Designing a nanobody against a Champsocephalus pyrin domain

The site on this pyrin domain-containing protein from Champsocephalus posed a problem of mixed chemistry. Glutamates and lysines lay among small nonpolar residues on its helices and an adjoining loop, so a binder had to cover greasy patches without stranding the charges beside them. All structures and binding effects here were computed, not measured, and may be mistaken.

Target sequence: MVDKLLLGTLEDLDKGDFGTFKGFLSQENLDGVKPIAVSKLEDASRGQTVTRMTRSYGGEMAVEVAVKILKEMSNMKAAEKLTKKYAGAVDVS

Starting nanobody sequence: QVQLQESGGGLVQPGGSLRLSCAASGTIRSLASAGWYRQAPGKERELVASIIFGDFIYYAESVEGRFTISRDNVKNTLYLQMNSLKPEDTAMYYCRDFRSNSWGQGTQVTVSS

Residues are numbered sequentially along each chain, not by an antibody scheme. In the starting model, the binder's CDR2 loop lay across the target's helices, while its CDR3 and framework met the stretch from target Tyr86 to Val90. A script chose the mutations, all in the binder, and made each candidate from the current lead, initially the starting design.

Provided isoleucine 52 went to histidine and phenylalanine 53 to glutamine, the binder's hold was predicted to loosen sharply. In CDR2, Ile52 had rested on target Glu64, Val67 and Tyr86, and Phe53 on a patch including Val33, Met61 and Val65. No reliable pose emerged, perhaps because polar side chains covered these surfaces poorly.

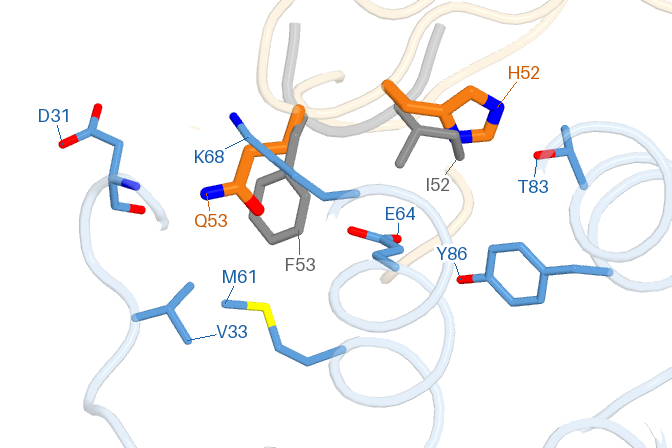
Isoleucine 52 to histidine and phenylalanine 53 to glutamine, overlaid on the lead's pose near target Met61, Glu64 and Tyr86, with old side chains gray, new ones orange and target residues blue. Only one of the repeated predictions is pictured each time, with dashes for its possible hydrogen bonds; some don't hold up in repeat predictions, and the text doesn't count them.

With aspartate 55 to alanine, phenylalanine 56 to leucine, tyrosine 58 to lysine and arginine 96 to histidine, predicted affinity fell steeply. Asp55 had formed a salt bridge with target Lys68, and Phe56 had spanned a broad patch including Val67, Met76 and Ala79. Alanine cannot pair with a charge and leucine covers less area, but without a dependable pose the cause stayed open.

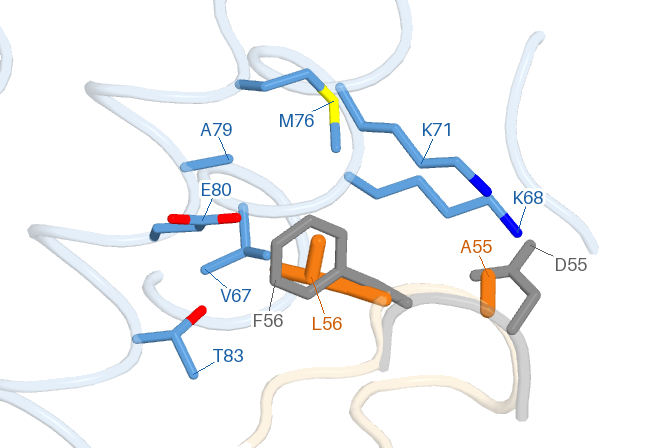
Phenylalanine 56 to leucine and aspartate 55 to alanine, overlaid near target Lys68, Lys71 and Met76.

The candidate with serine 33 to glutamine, phenylalanine 53 to threonine, tyrosine 58 to aspartate and arginine 99 to serine performed far worse than the current lead in prediction. Ser33 in CDR1 had hydrogen-bonded to target Glu64, and Arg99 in CDR3 had paired with its charge. Both partners changed together, while the new aspartate risked repelling target Glu80.

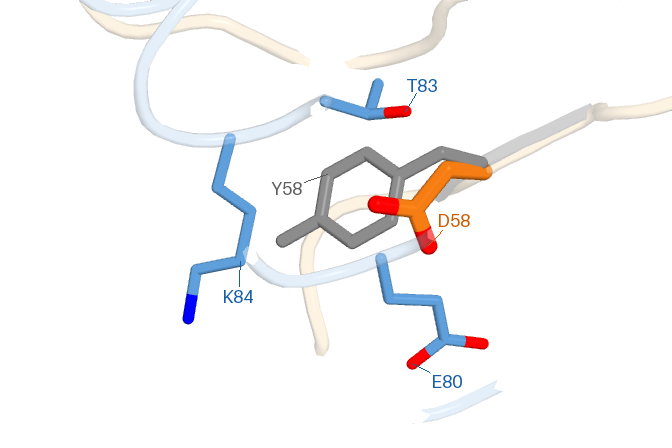
Tyrosine 58 to aspartate, overlaid near target Glu80, Thr83 and Lys84.

What serine 50 to lysine, aspartate 55 to glycine, phenylalanine 98 to tryptophan and arginine 99 to glutamine did to predicted binding was reduce it greatly. The salt bridges to target Lys68 and Glu64 both lost their binder halves. Larger side chains also replaced Ser50, which had grazed target Thr83, and Phe98, which had leaned on Tyr86 and Ala87.

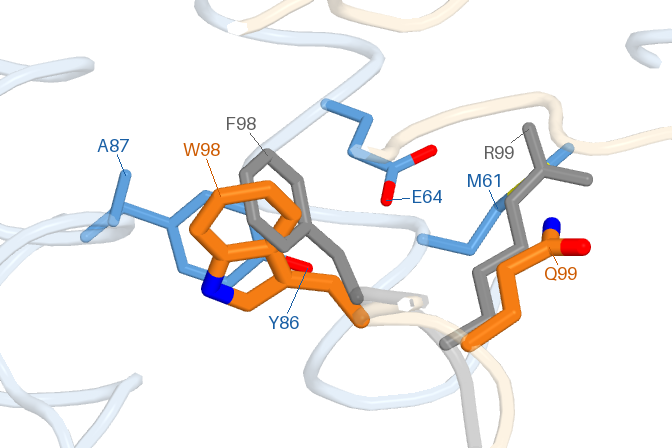
Arginine 99 to glutamine and phenylalanine 98 to tryptophan, overlaid near target Glu64, Tyr86 and Ala87.

Once phenylalanine 53 became asparagine, aspartate 55 phenylalanine, tyrosine 58 tryptophan and arginine 96 lysine, the modelled hold slackened badly. The set put an amide where a ring had covered target Val65, and a ring where an acid had met Lys68. Either mismatch might explain why the binder found no settled position.

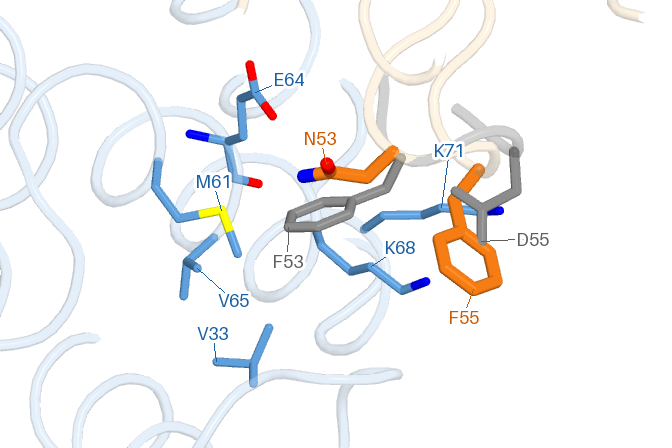
Phenylalanine 53 to asparagine and aspartate 55 to phenylalanine, overlaid near target Val65 and Lys68.

With isoleucine 52 to aspartate, phenylalanine 53 to glutamine, aspartate 55 to tyrosine and phenylalanine 56 to serine, computed affinity dropped far below the current lead's. CDR2 gave up much of its nonpolar surface, and an acid replaced the isoleucine next to target Glu64. Poor coverage and repulsion were both plausible.

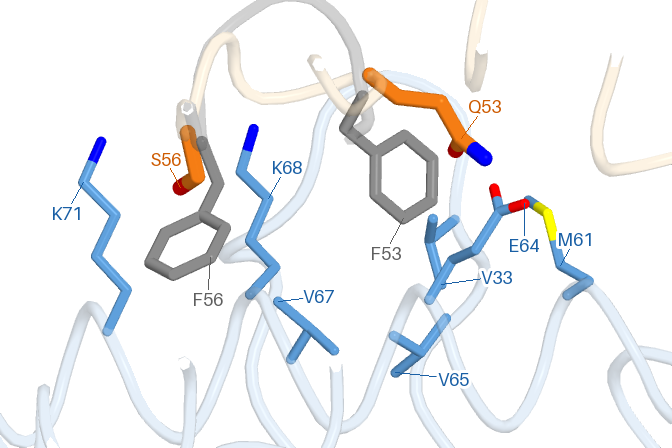
Phenylalanine 53 to glutamine and phenylalanine 56 to serine, overlaid near target Met61, Val67 and Lys71.

Against the target, the candidate carrying aspartate 55 to serine, phenylalanine 56 to leucine, arginine 96 to tyrosine and arginine 99 to serine was predicted to fare much worse. Arg96 had hydrogen-bonded to the target backbone at Ala87 and Ala89. It left along with both salt bridges and the Phe56 ring, so no single mutation could be blamed.

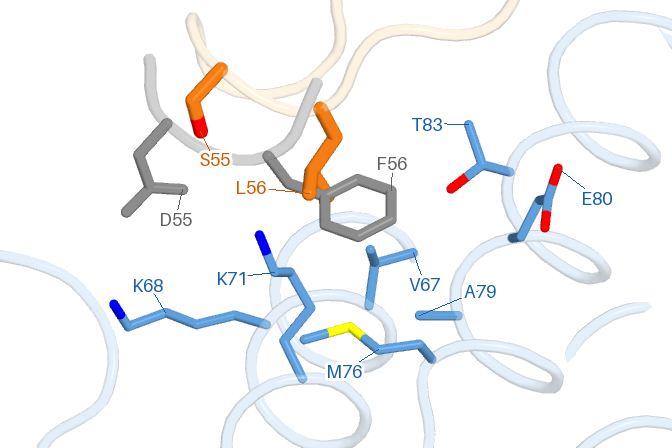
Phenylalanine 56 to leucine and aspartate 55 to serine beside target Val67, Lys68 and Met76.

The effect of phenylalanine 53 to leucine with phenylalanine 98 to asparagine was a large loss in predicted binding. Leucine kept a nonpolar side chain for the patch around target Val65, whereas asparagine offered a small amide where a ring had met Tyr86 and Ala87. The latter was the greater chemical departure, though neither was tested alone.

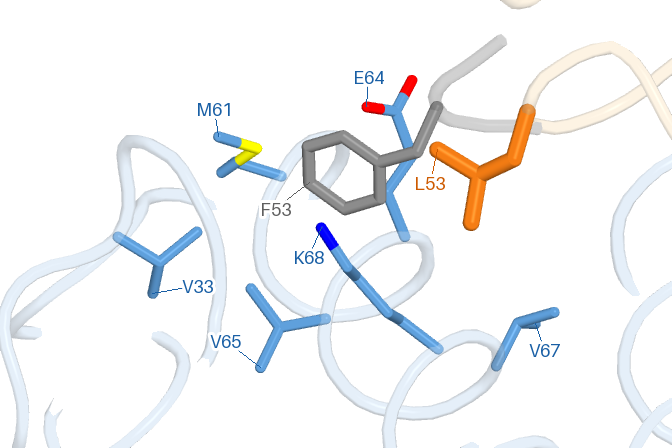
Phenylalanine 53 to leucine among target Met61, Glu64, Val65 and Lys68.

Given phenylalanine 53 to glutamine, aspartate 55 to serine, phenylalanine 56 to tyrosine and arginine 96 to phenylalanine, the binder's grip was expected to weaken severely. Tyrosine preserved the ring over target Val67 and Ala79 but added a hydroxyl that would need a partner. The others removed nonpolar cover, a salt bridge and hydrogen bonds to the target backbone.

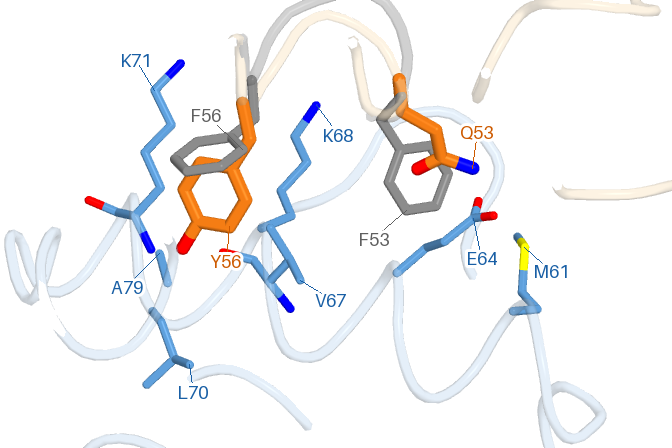
Phenylalanine 56 to tyrosine and phenylalanine 53 to glutamine, overlaid near target Glu64, Val67 and Lys71.

With isoleucine 52 to phenylalanine and phenylalanine 56 to tryptophan, predicted affinity plunged. Both original side chains had touched target Val67, and both replacements were bulkier while still hydrophobic. Crowding was a reasonable inference, although no trustworthy pose was available to confirm it.

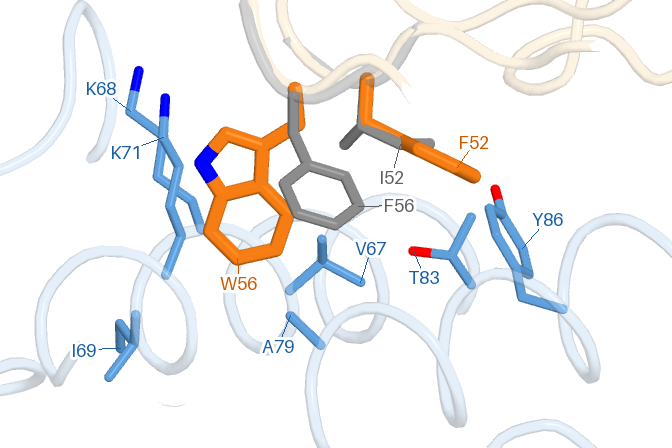
Phenylalanine 56 to tryptophan and isoleucine 52 to phenylalanine, overlaid near target Val67, Ala79 and Tyr86.

The candidate combining serine 33 to asparagine, isoleucine 52 to glutamate, phenylalanine 53 to glutamine and phenylalanine 98 to tryptophan trailed the current lead badly in the calculations. Ser33, Ile52 and Phe53 had all touched target Glu64. Altering its hydrogen-bond partner while bringing another negative charge alongside may have unsettled that area.

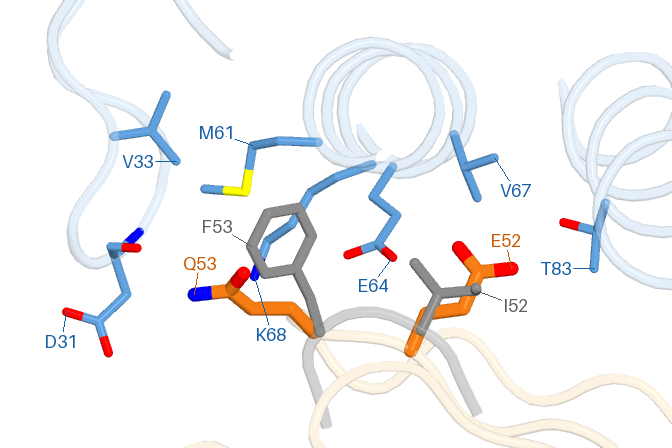
Phenylalanine 53 to glutamine and isoleucine 52 to glutamate, overlaid near target Met61, Glu64 and Val67.

What tyrosine 58 to phenylalanine and arginine 99 to serine did to modelled binding was cut it sharply. Tyr58 had lain against target Glu80, Thr83 and Lys84, and phenylalanine lacked only its hydroxyl. Serine could not replace the salt bridge to target Glu64, making the loss of Arg99 the likelier, though unproven, cause.

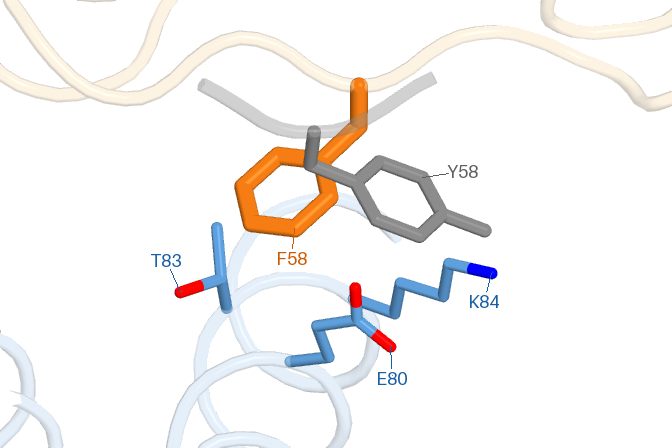
Tyrosine 58 to phenylalanine beside target Glu80, Thr83 and Lys84.

Provided alanine 32 went to aspartate, phenylalanine 53 to leucine, phenylalanine 98 to tyrosine and asparagine 101 to glycine, the predicted hold became far looser. Ala32 and Asn101 had made no lasting contact with the target, and the other replacements were fairly conservative. The contacts did not explain so large a loss.

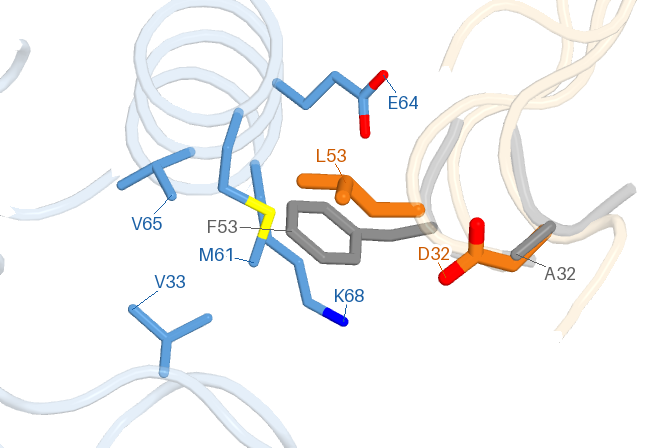
Phenylalanine 53 to leucine and alanine 32 to aspartate, overlaid near target Met61, Glu64 and Val65.

With serine 33, serine 50, tyrosine 58 and phenylalanine 98 all changed to threonine, expected affinity sank a long way. Threonine could in principle keep the hydrogen bond to target Glu64, but had little of Phe98's reach across Tyr86 and Ala87. No convincing pose formed, and the starting design remained the current lead.

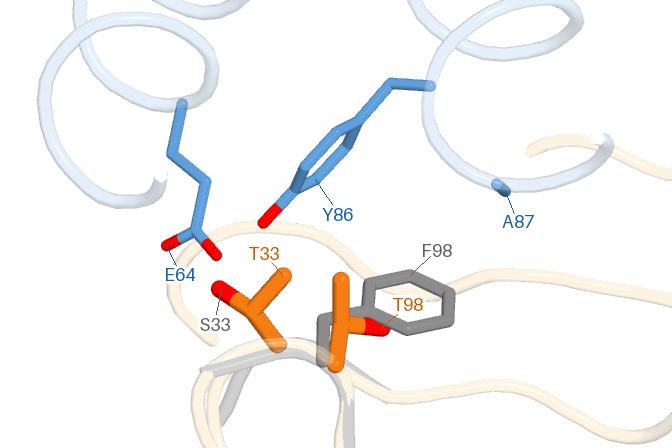
Phenylalanine 98 to threonine and serine 33 to threonine, overlaid near target Glu64, Tyr86 and Ala87.

Against the target, the candidate with tyrosine 58 to valine and asparagine 101 to arginine was predicted to perform better than the current lead, and both mutations were carried forward. Val58 touched target Glu80, Thr83 and Lys84 just as tyrosine had, so a ring was evidently dispensable there. Arg101 brushed target Glu60 and Asp91, and its positive charge may have suited those acids.

Elsewhere, the binder's Ser33 settled against target Glu64 and its Ile52 reached Thr83. Phe53 lost target Val33, Phe56 lost Met76, and Arg96 lost its bond to the Ala87 backbone. The gain could not be assigned to either mutation alone.

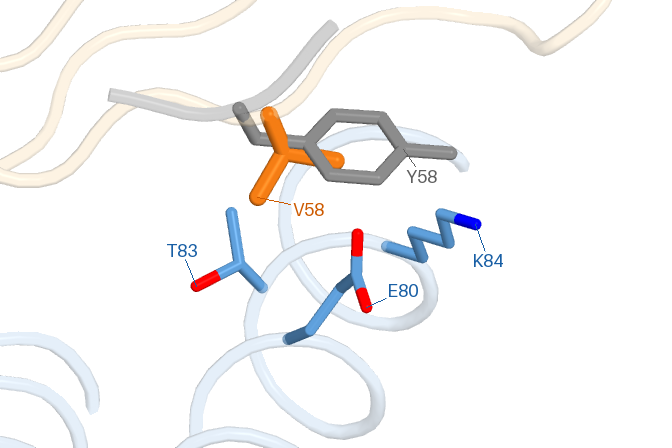
Tyrosine 58 to valine beside target Glu80, Thr83 and Lys84.

What arginine 29 to serine, serine 30 to alanine, phenylalanine 53 to leucine and arginine 96 to tyrosine did to predicted binding was improve it, and this candidate became the current lead. The CDR1 positions had no steady target contact before or after. Leu53 kept target Glu64 and Lys68 while exchanging Val65 for Val67. Tyr96 traded arginine's hydrogen bond to the target's Ala89 backbone for contact with Val90, a nonpolar side chain suited to a ring face.

The binder's Phe98 also reached target Val90, its Arg45 met Val92, and its Phe56 regained Met76. Ile52 drew away from target Glu64 and Val67, and Ser33 kept only its hydrogen bond to Glu64. Fuller coverage of the target's loop may have helped. Leu53 and Tyr96 had both appeared in unsuccessful candidates, suggesting that the accompanying residues mattered.

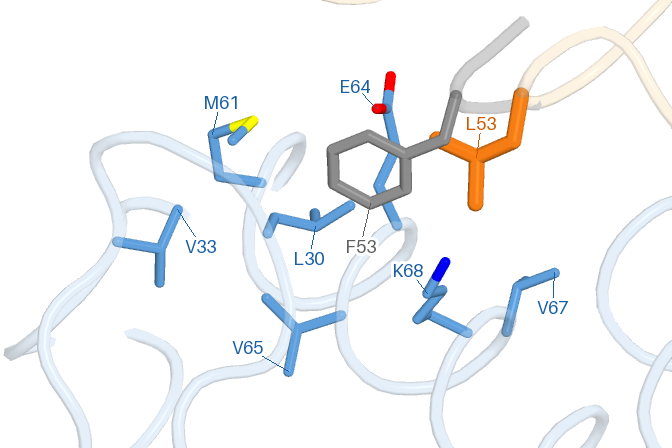
Phenylalanine 53 to leucine near target Glu64, Val65, Val67 and Lys68.

Once serine 33 became leucine, serine 50 valine, phenylalanine 56 arginine and phenylalanine 98 methionine, the binder was predicted to hold much more loosely. Leucine could not hydrogen-bond to target Glu64, and arginine brought a positive charge to the largely nonpolar patch beside Lys71. The ring covering target Tyr86, Ala87 and Val90 was gone too.

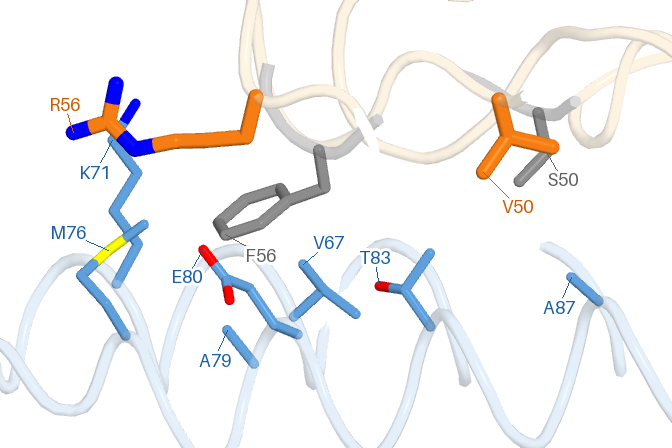
Phenylalanine 56 to arginine and serine 50 to valine near target Lys71, Thr83 and Ala87.

With isoleucine 52 to leucine, phenylalanine 56 to tryptophan, valine 58 to histidine and arginine 101 to phenylalanine, computed affinity fell heavily. Ile52 had been touching target Thr83 and Tyr86, Val58 had met Lys84, and Arg101 had rested on Glu60. Crowding in CDR2 or the lost charge could have been responsible, but no firm pose distinguished them.

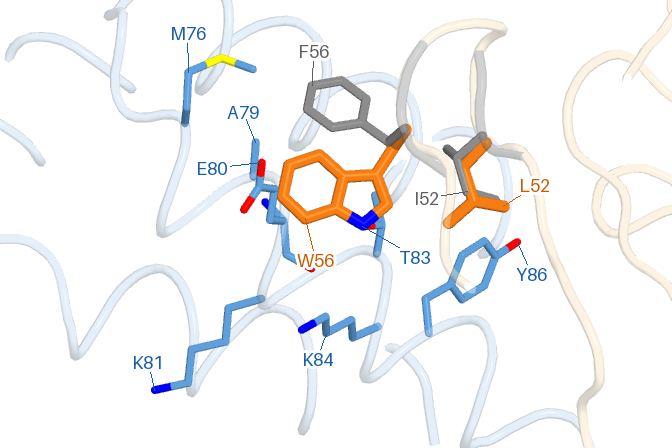
Phenylalanine 56 to tryptophan and isoleucine 52 to leucine, overlaid near target Met76, Thr83 and Tyr86.

The candidate with phenylalanine 56 to serine and phenylalanine 98 to leucine performed far below the current lead in prediction. Serine was presumably too small and polar for the surface formed by target Val67, Lys71, Met76, Ala79, Glu80 and Thr83. Leucine also offered less cover for target Tyr86, Ala87 and Val90.

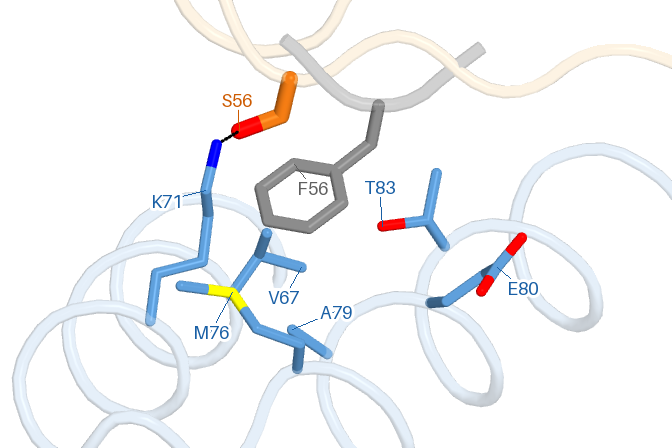
Phenylalanine 56 to serine beside target Val67, Met76, Ala79 and Thr83.

The best design overall therefore carried Ser29, Ala30, Leu53, Val58, Tyr96 and Arg101. It was predicted to bind far better than the starting design, with moderate confidence in the modelled interface.

Final sequence: QVQLQESGGGLVQPGGSLRLSCAASGTISALASAGWYRQAPGKERELVASIILGDFIVYAESVEGRFTISRDNVKNTLYLQMNSLKPEDTAMYYCYDFRSRSWGQGTQVTVSS

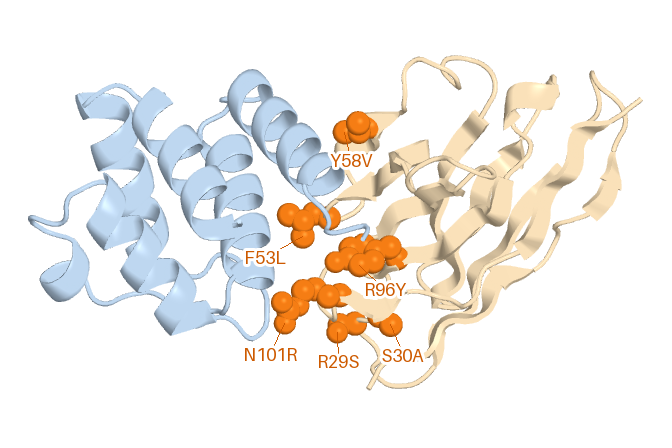
The final complex, with the target pale blue, the binder pale orange and side chains that differ from the start as orange spheres.

The predictions favored a binder with a nonpolar center: Phe56 between target Val67 and Thr83, Ile52 against Thr83 and Tyr86, and Phe98 over Tyr86, Ala87 and Val90. Medium or small aliphatic residues sufficed at binder positions 53 and 58. The target's Val90 and Val92 loop was covered by Tyr96 and the framework's Tyr37, Arg45 and Trp103. Around this center, the favored design offered complementary polar groups: Ser33 and Arg99 for target Glu64, Arg101 near Glu60, and Asp55 for a lysine, Lys71 in the final model.

The predictions argued against polar residues at binder positions 52 and 53, removing the charge at 55 or 99, and replacing Phe56 or Phe98, even with larger rings. Because mutations always came in groups, these cautions applied to combinations and were not established for any position alone.